Researcher: The target is a bacterial protein containing a DUF4440 domain, and the sequence may be just one domain of it. The binder is a minibinder of 91 residues. Here are the two starting sequences.

Target: MENAAILATIETMTDAFAAGDVDTILATYETGATVVAAPGVPVSGDAALRAMFQQFIAQGVTFTYGAHDVVMAGDVALHLMKWTAPTPEGDATALSVAVLRKQSDGSWKMVIDQPFGDAVMQAEAAE
Starting design: SRKKVIRKLDRAMARLWRKYADPDDEEILNILIKMIGNLGKVQFLGREEDLKELLKELEEIAENPDDDPKVVLEKALAKIKEYAEMVKARN

The two are predicted to dock like this:
Amino acid sequence: MENAAILATIETMTDAFAAGDVDTILATYETGATVVAAPGVPVSGDAALRAMFQQFIAQGVTFTYGAHDVVMAGDVALHLMKWTAPTPEGDATALSVAVLRKQSDGSWKMVIDQPFGDAVMQAEAAE
Amino acid sequence: SRKKVIRKLDRAMARLWRKYADPDDEEILNILIKMIGNLGKVQFLGREEDLKELLKELEEIAENPDDDPKVVLEKALAKIKEYAEMVKARN
Repeated sequence: MENAAILATIETMTDAFAAGDVDTILATYETGATVVAAPGVPVSGDAALRAMFQQFIAQGVTFTYGAHDVVMAGDVALHLMKWTAPTPEGDATALSVAVLRKQSDGSWKMVIDQPFGDAVMQAEAAE
Repeated sequence: SRKKVIRKLDRAMARLWRKYADPDDEEILNILIKMIGNLGKVQFLGREEDLKELLKELEEIAENPDDDPKVVLEKALAKIKEYAEMVKARN
């Protein structure tokens, strides 16, 4: 089932991140994928993404993953997921938005990963 | 507020990335990525006062940049690491 395959890709990535397995993390992304490392900071390229994930893993923060949704259009899928990180002021939540594409072997890989998908909501909170 | 300062720090980091990121220069990219990671730690653990001071430092570096991008970025990275160590020690 296509939803299950998409969720398996995401779960592989989140499990690999928790395990510090950078090679497995990178395998869940299509060559040429873009990952947003911070608001307004899109990162692409195998070496840059590898360095980025190594840096994030070294920080040692444990994330909690919550509710998700999958919306499909042919060989493209949108994955939305709530995630939580602890902060000094309590837990902070954010919206992960990922675009996946079906590969020629039937597997799915991420082409865009935007863990700060809710950041656009903050633009109207500032007065 | 702390959220407002964090947004300004994110904008400052994004401006440095936009100006200096070069997909063909691994050294530049590695410095920038280290900046992102360490800034995340400061934003995660730092108090509003620490964040305001760091923001001022980064804005000054961006406003009076050295001609050599590596000098600009190494200066920014050193400052961010300084604050990252300070907030880690406090927490």

What does the site look like?

Modeller: It is mostly greasy, with a few polar spots. Target helices offer Ala48, Ala51, Met52, Gln55, Phe56 and Gln59, with Gln122 further along. Strands add Ala37, Val41, Pro42, Val43, Ala85 and Pro86, and loops add Pro39, Gly40, Val61, Phe63, Thr87, Pro88 and Glu89. The binder covers this surface mainly with its first two helices. All binding effects here are predictions, obtained by scoring interfaces that a model built; nothing is measured.

Researcher: How does the starting design use those helices?

Modeller: On helix 1, binder Trp17 lies against target Val41, Pro42 and Val43, and its side chain hydrogen-bonds to the backbone of Pro42. Binder Arg2 forms a salt bridge with target Glu89. On helix 2, binder Ile33 sits on Ala48, Ala51 and Met52, Ile36 on Ala37 and Phe56, and Phe44 on Val61, Pro86 and Thr87. This design is the first incumbent.

Researcher: Trial 1 makes Ile36Tyr and Leu45Met, both on helix 2. What happens?

Modeller: The pair is predicted to bind much worse, so the incumbent stays. Ile36 touches target Ala37 and Phe56, while Leu45 only grazes Pro88. With the substitutions, the model no longer settles on a reliable arrangement, so the new contacts can't be read. Tyrosine is larger and more polar than isoleucine, which may suit this greasy spot poorly, but the two changes are not separated.

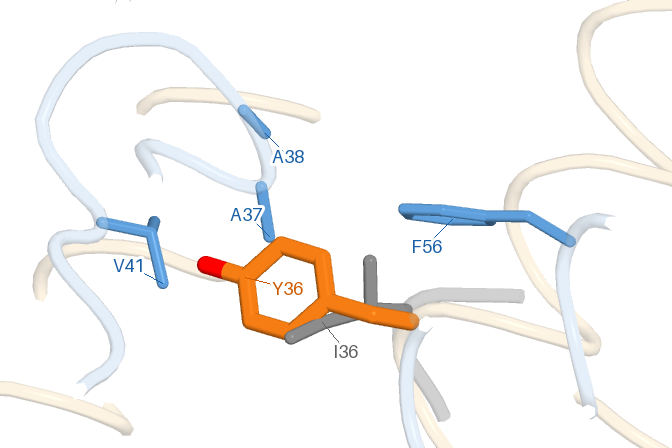
Ile36Tyr in the binder, with the old side chain in gray, the new one in orange and target residues Ala37, Ala38, Val41 and Phe56 in blue. Each close-up shows one of several predicted models, with close polar atoms joined by dashes; the text follows the consensus of the predictions, so the two can differ.

Researcher: Trial 2 puts a different side chain at the same position, Ile36Met, together with Leu29Thr. How does that fare?

Modeller: It is predicted to be strongly deleterious, and the incumbent is kept. Yet Met36 still rests on target Ala37 and Phe56, Thr29 gains contact with Ala48, and binder Arg7 gains a salt bridge with target Glu124. The contacts don't explain the drop. It is a useful warning that a longer contact list need not mean a better predicted binder.

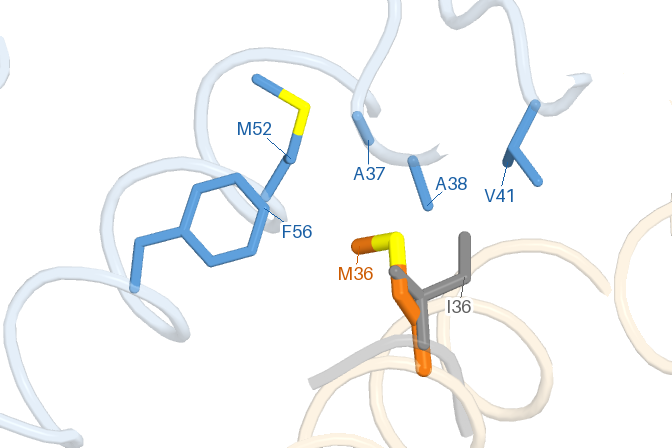
Ile36Met in the binder, near target residues Ala37, Ala38, Val41, Met52 and Phe56.

Researcher: Trial 3 is a single substitution, Ile33His, in the middle of helix 2. What is the effect?

Modeller: Binding is predicted to be much worse, and the incumbent remains. Ile33 covers target Ala48, Ala51 and Met52, and with histidine the model finds no trustworthy pose. A likely reason is polarity: histidine pays a cost when buried against such greasy neighbours.

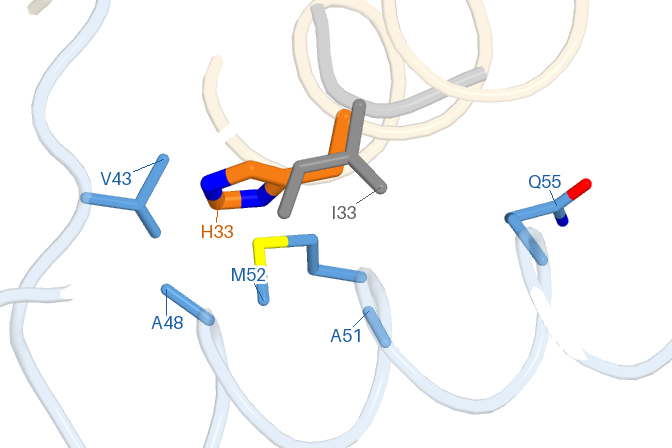
Ile33His in the binder, near target residues Val43, Ala48, Ala51, Met52 and Gln55.

Researcher: Trial 4 combines Arg2Phe, Asp10Glu, Asn30Gln and Phe44Tyr. Does the set help or hurt?

Modeller: It is predicted to impair binding, though less drastically, and it is not carried forward. Phe2 loses both the packing and the salt bridge that Arg2 has with target Glu89. Tyr44 gains a side-chain hydrogen bond to the backbone of target Pro86 but gives up Val61. Glu10 still meets Pro39, and Gln30 still just reaches Ala51. The lost charge pairing may contribute, but no single substitution can be blamed.

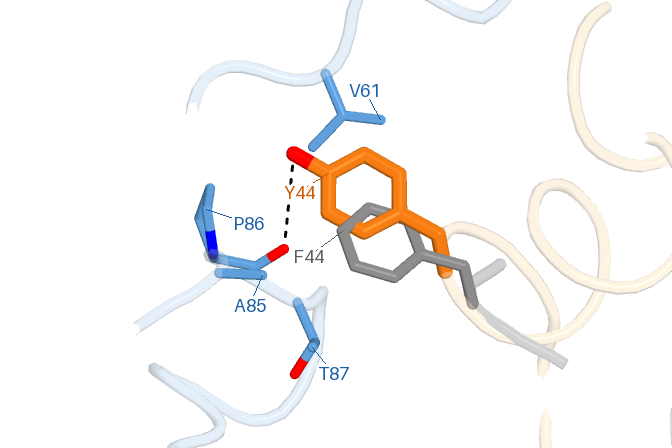
Phe44Tyr in the binder, near target residues Val61, Ala85, Pro86 and Thr87.

Researcher: Trial 5 pairs Arg7Trp on helix 1 with Ile33Met on helix 2. What is predicted?

Modeller: The pair is predicted to be neutral, and the incumbent stays. The binder shifts on the target: Trp7 leaves Gln122 for Ala123 and Ala126, while Met33 reaches Val43, Ala51, Met52 and Gln55. The salt bridge between binder Arg2 and target Glu89 disappears, apparently offset by other contacts. Unlike histidine, methionine is nonpolar, which may be why position 33 accepts it here.

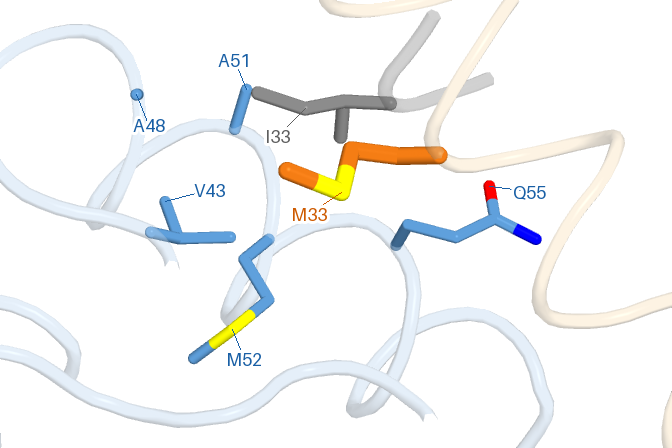
Ile33Met in the binder, near target residues Val43, Ala48, Ala51, Met52 and Gln55.

Researcher: Trial 6 changes Arg7Ser, Asp10Val, Trp17Leu and Leu45Met at once. What is the outcome?

Modeller: These are predicted to impair binding severely, so none is kept. The confident pose is gone. Trp17 is the most connected of the four, touching target Val41, Pro42 and Val43 and hydrogen-bonding to the Pro42 backbone. Leucine is smaller and cannot make that hydrogen bond, a plausible part of the loss, though the trial doesn't isolate it.

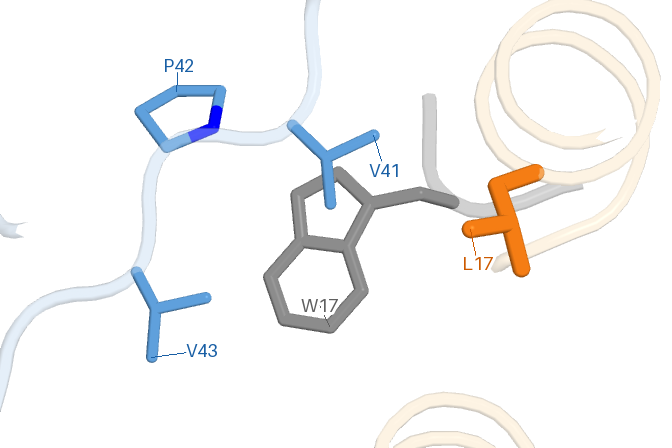
Trp17Leu in the binder, near target residues Val41, Pro42 and Val43.

Researcher: Trial 7 brings Arg2Phe, Ala14Pro, Asn30Leu and Leu45Ile. How does it compare?

Modeller: It is predicted to bind much worse than the incumbent, which stands. Ala14 lies inside helix 1, against target Gly40. Proline usually disrupts the middle of a helix, so Ala14Pro is a reasonable suspect for the collapse of the predicted pose, but three other substitutions came with it.

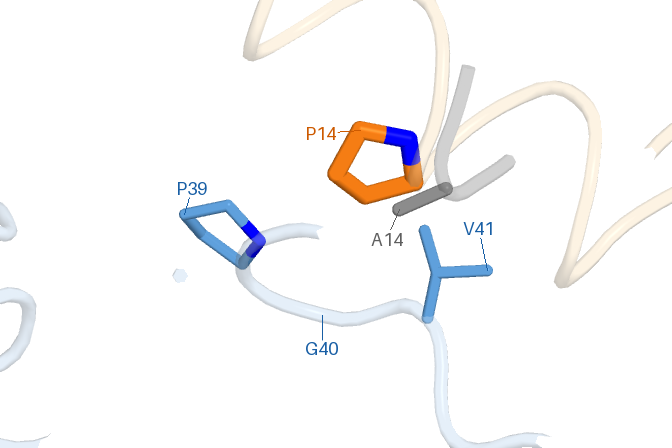
Ala14Pro in the binder, near target residues Pro39, Gly40 and Val41.

Researcher: Trial 8 tests Asp10Trp alone, on helix 1. What does that do?

Modeller: It is predicted to be strongly deleterious, and the incumbent is unchanged. Asp10 sits against target Pro39. Tryptophan is far bulkier, and probably has no room where the helix runs close to the target; no reliable pose emerges.

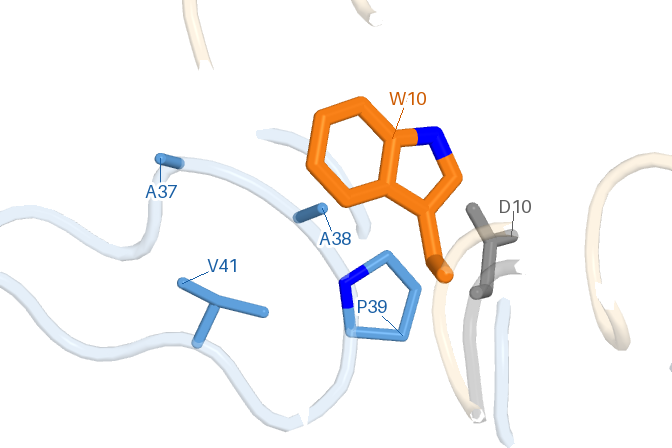
Asp10Trp in the binder, near target residues Ala37, Ala38, Pro39 and Val41.

Researcher: Trial 9 is also a single substitution, Gly37Gln on helix 2. What follows?

Modeller: Binding is predicted to suffer heavily, and glycine is retained. Gly37 has no side chain, and its own backbone hydrogen-bonds to target Gln59. Glutamine adds bulk at that close approach, which likely pushes the surfaces apart, and the model loses confidence in the pose.

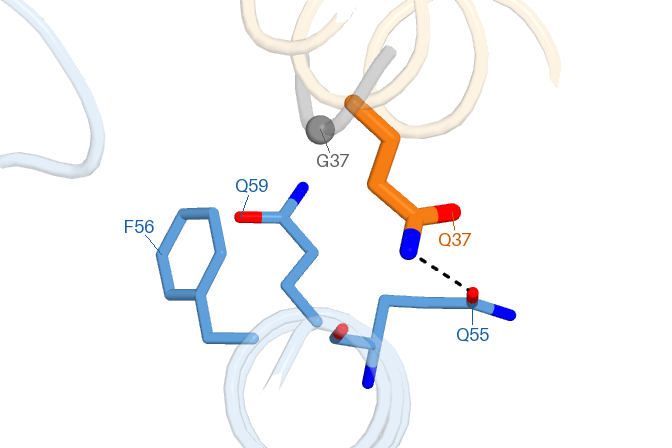
Gly37Gln in the binder, near target residues Gln55, Phe56 and Gln59.

Researcher: Trial 10 joins Lys41Phe on helix 2 with Ala84His on helix 4. Neither original residue has a steady target contact. What is the result?

Modeller: The pair is predicted to improve binding, and both substitutions enter the incumbent. Phe41 now packs on target Gln59, and His84 hydrogen-bonds to that same residue. Two idle positions thus become contacts, a plausible source of the gain, though their shares are unknown. There are costs: the Arg2 salt bridge with Glu89 is lost, and binder Glu48 comes close to Glu89, which carries the same charge.

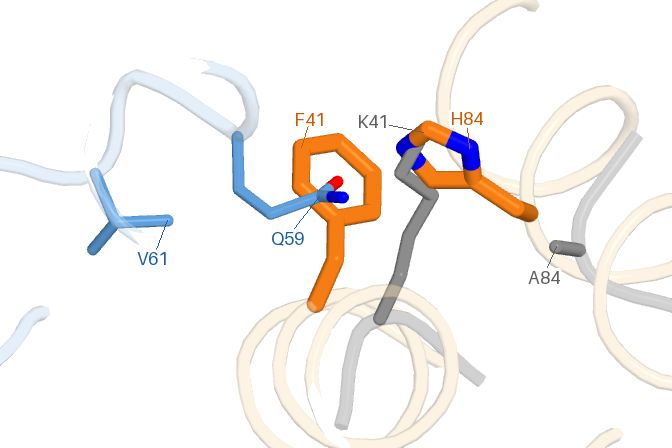
Lys41Phe and Ala84His in the binder, near target residues Gln59 and Val61.

Researcher: Trial 11 returns to position 44 with Phe44Ile alone. In the new incumbent, Phe44 touches target Phe63, Trp83 and Ala85. How does isoleucine do?

Modeller: It is predicted to bind far better and becomes the incumbent. Ile44 rests on target Val61 and Phe63, letting go of Trp83 and Ala85. Since this is a single substitution, the gain belongs to it. A smaller, fully greasy side chain may simply fit this patch better than a large aromatic ring.

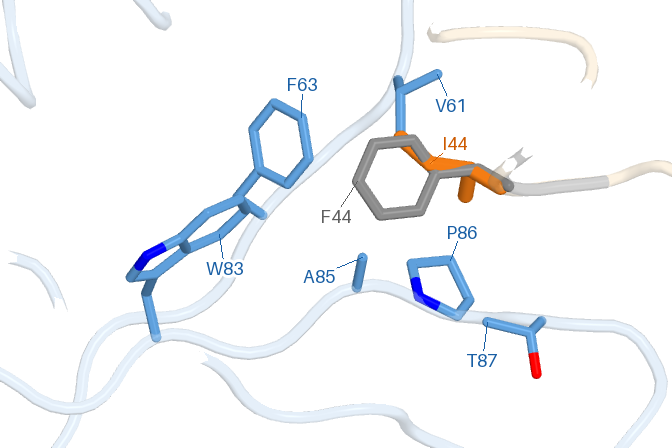
Phe44Ile in the binder, near target residues Val61, Phe63, Trp83, Ala85, Pro86 and Thr87.

Researcher: Trial 12 makes Arg7Tyr, Ile33Val, Lys34Ala and Asn38Phe. What is predicted for the four?

Modeller: Together they are predicted to impair binding, so the incumbent holds. Tyr7 spreads over target Gln122, Ala123 and Ala126, and Phe38 packs on Gln59. Against that, Arg7's salt bridge with Glu124 goes, Val33 no longer reaches Ala48, and Ala34 hardly touches Gln55. The shorter side chains at 33 and 34 may leave gaps, but the trial can't apportion the loss.

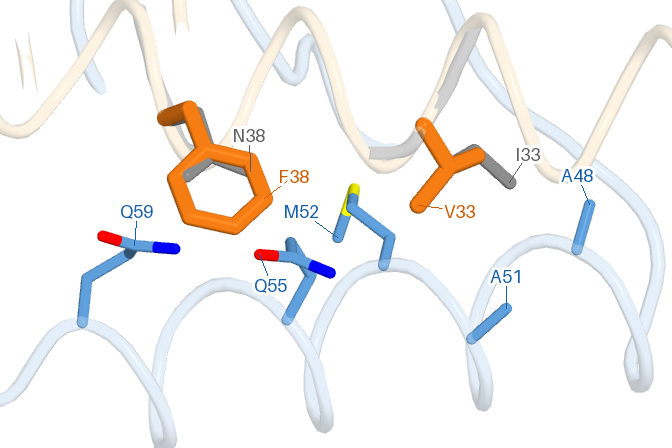
Ile33Val and Asn38Phe in the binder, near target residues Ala48, Ala51, Met52, Gln55 and Gln59.

Researcher: Trial 13 tries Leu45Tyr by itself, near the end of helix 2. Does it matter?

Modeller: It is predicted to be neutral, and leucine stays. Leu45 only skims target Pro86 and Pro88, whereas Tyr45 packs on Val61. The new contact brings no visible advantage, perhaps because Ile44 already covers Val61.

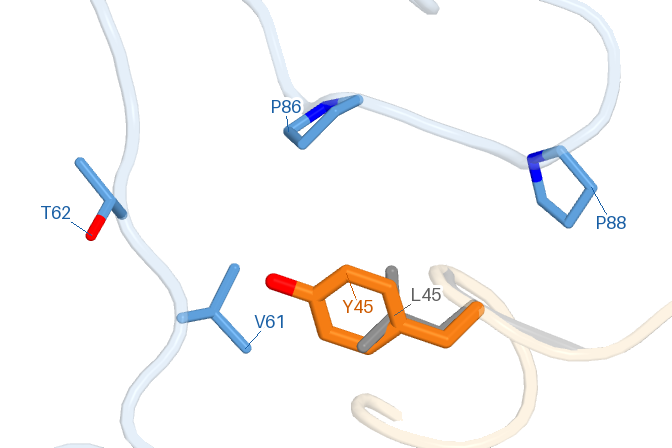
Leu45Tyr in the binder, near target residues Val61, Thr62, Pro86 and Pro88.

Researcher: Trial 14 combines Lys34Glu, Asn38Lys, Phe41Tyr and Arg47Thr. Where does that land?

Modeller: The set is predicted to be beneficial, and all four are carried forward. The contacts hardly explain why. Glu34 still packs on target Gln55, Lys38 still brushes Gln55 and Gln59, and Tyr41 keeps Gln59 and Val61. Thr47 even drops a faint touch on Pro88. The credit has to stay with the group.

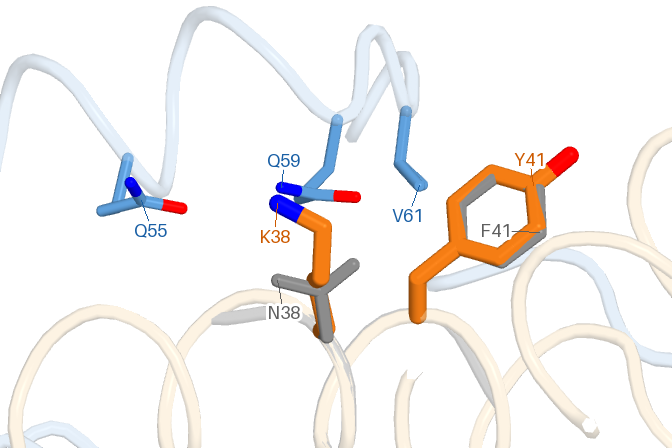
Phe41Tyr and Asn38Lys in the binder, near target residues Gln55, Gln59 and Val61.

Researcher: Trial 15 applies Glu34Lys, Tyr41Lys, Ile44Leu and Gly46Arg to that incumbent. What comes out?

Modeller: Binding is predicted to be much worse, and the incumbent stays. Lys41 keeps Gln59, with a side-chain hydrogen bond to its backbone, but loses target Val61. Leu44 keeps Val61 but loses Phe63 and Ala85, and Lys34 has only a weak touch on Gln55. Less greasy contact around Val61 and Phe63 is a likely factor, shared among substitutions that can't be separated.

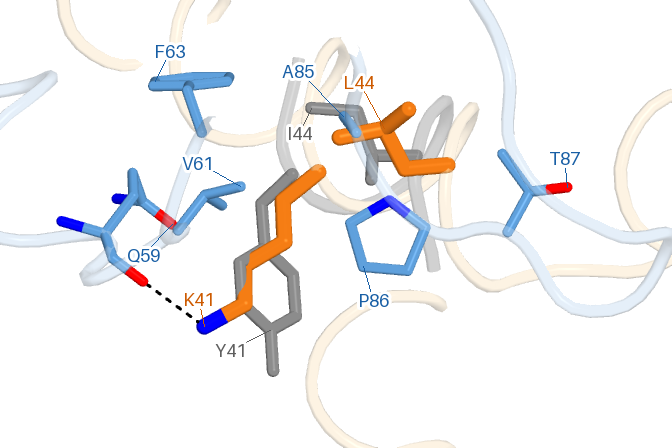
Ile44Leu and Tyr41Lys in the binder, near target residues Gln59, Val61, Phe63, Ala85, Pro86 and Thr87.

Researcher: Trial 16 is Tyr41Phe alone, which removes just the hydroxyl. What changes?

Modeller: Almost nothing: it is predicted to be neutral, and tyrosine stays. Both side chains pack on target Gln59 and Val61, so the aromatic ring seems to matter more than the hydroxyl. It also suggests that Phe41Tyr was not, by itself, the main source of the gain in trial 14.

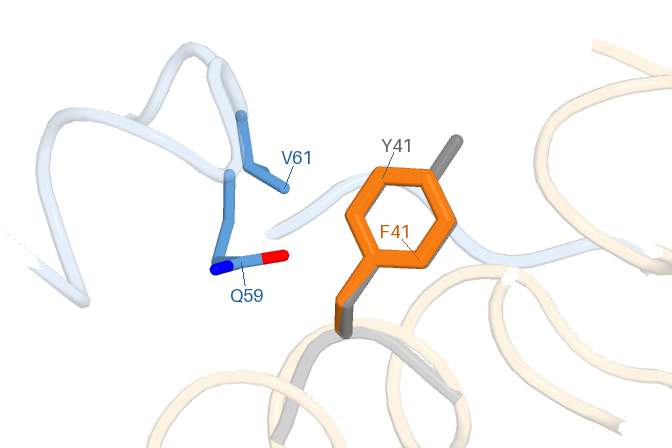
Tyr41Phe in the binder, near target residues Gln59 and Val61.

Researcher: Trial 17 is Arg7Ile on helix 1. How does it rank?

Modeller: It is predicted to bind about as well as the incumbent, so arginine is kept. Ile7 holds on to target Gln122 and adds Ala126, which binder Lys4 also reaches. The extra greasy contact may only balance what the arginine provided.

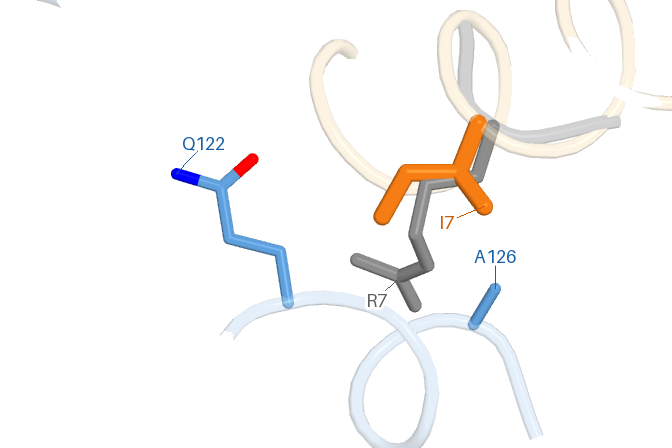
Arg7Ile in the binder, near target residues Gln122 and Ala126.

Researcher: Which design stands at the end, and how does it differ from the start?

Modeller: The incumbent from trial 14 is the overall best, and it is predicted to bind far better than the starting design. It carries Lys34Glu, Asn38Lys, Lys41Tyr, Phe44Ile, Arg47Thr and Ala84His. Its modelled interface is confident, but whether it really binds is unknown.

Final design: SRKKVIRKLDRAMARLWRKYADPDDEEILNILIEMIGKLGYVQILGTEEDLKELLKELEEIAENPDDDPKVVLEKALAKIKEYHEMVKARN

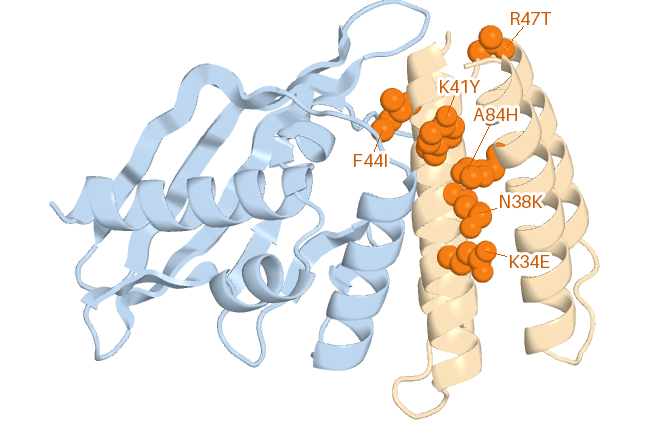
The whole final complex, with the target in pale blue, the binder in pale orange and the side chains that differ from the start shown as orange spheres.

Researcher: What, then, does this target want from a binder?

Modeller: The predictions favor a greasy, closely fitted helix 2. Position 44 has the clearest lesson: isoleucine against target Val61 and Phe63 is predicted to beat phenylalanine by a wide margin. Position 33 wants a nonpolar side chain over Ala48, Ala51 and Met52; histidine fails there, methionine seems tolerable, and valine is unproven. Isoleucine at 36 is the safe choice, since both trials that replaced it did badly, though each had a companion substitution.

Position 41 favors an aromatic ring over target Gln59 and Val61, with or without the hydroxyl. Histidine at 84 can add a hydrogen bond to Gln59, but its own worth is untested. Position 37 should stay glycine, where the helix comes close.

On helix 1, keeping Trp17 against Val41 and Val43 is prudent, though its only replacement came in a group. Avoid tryptophan at 10, and be wary of proline at 14. Position 7 is forgiving: isoleucine is neutral there, as is tryptophan alongside Ile33Met. The salt bridge from Arg2 to target Glu89 looks dispensable, since the design improves in trial 10 without it. Glu48, near that same Glu89, is a like-charge contact no trial has addressed.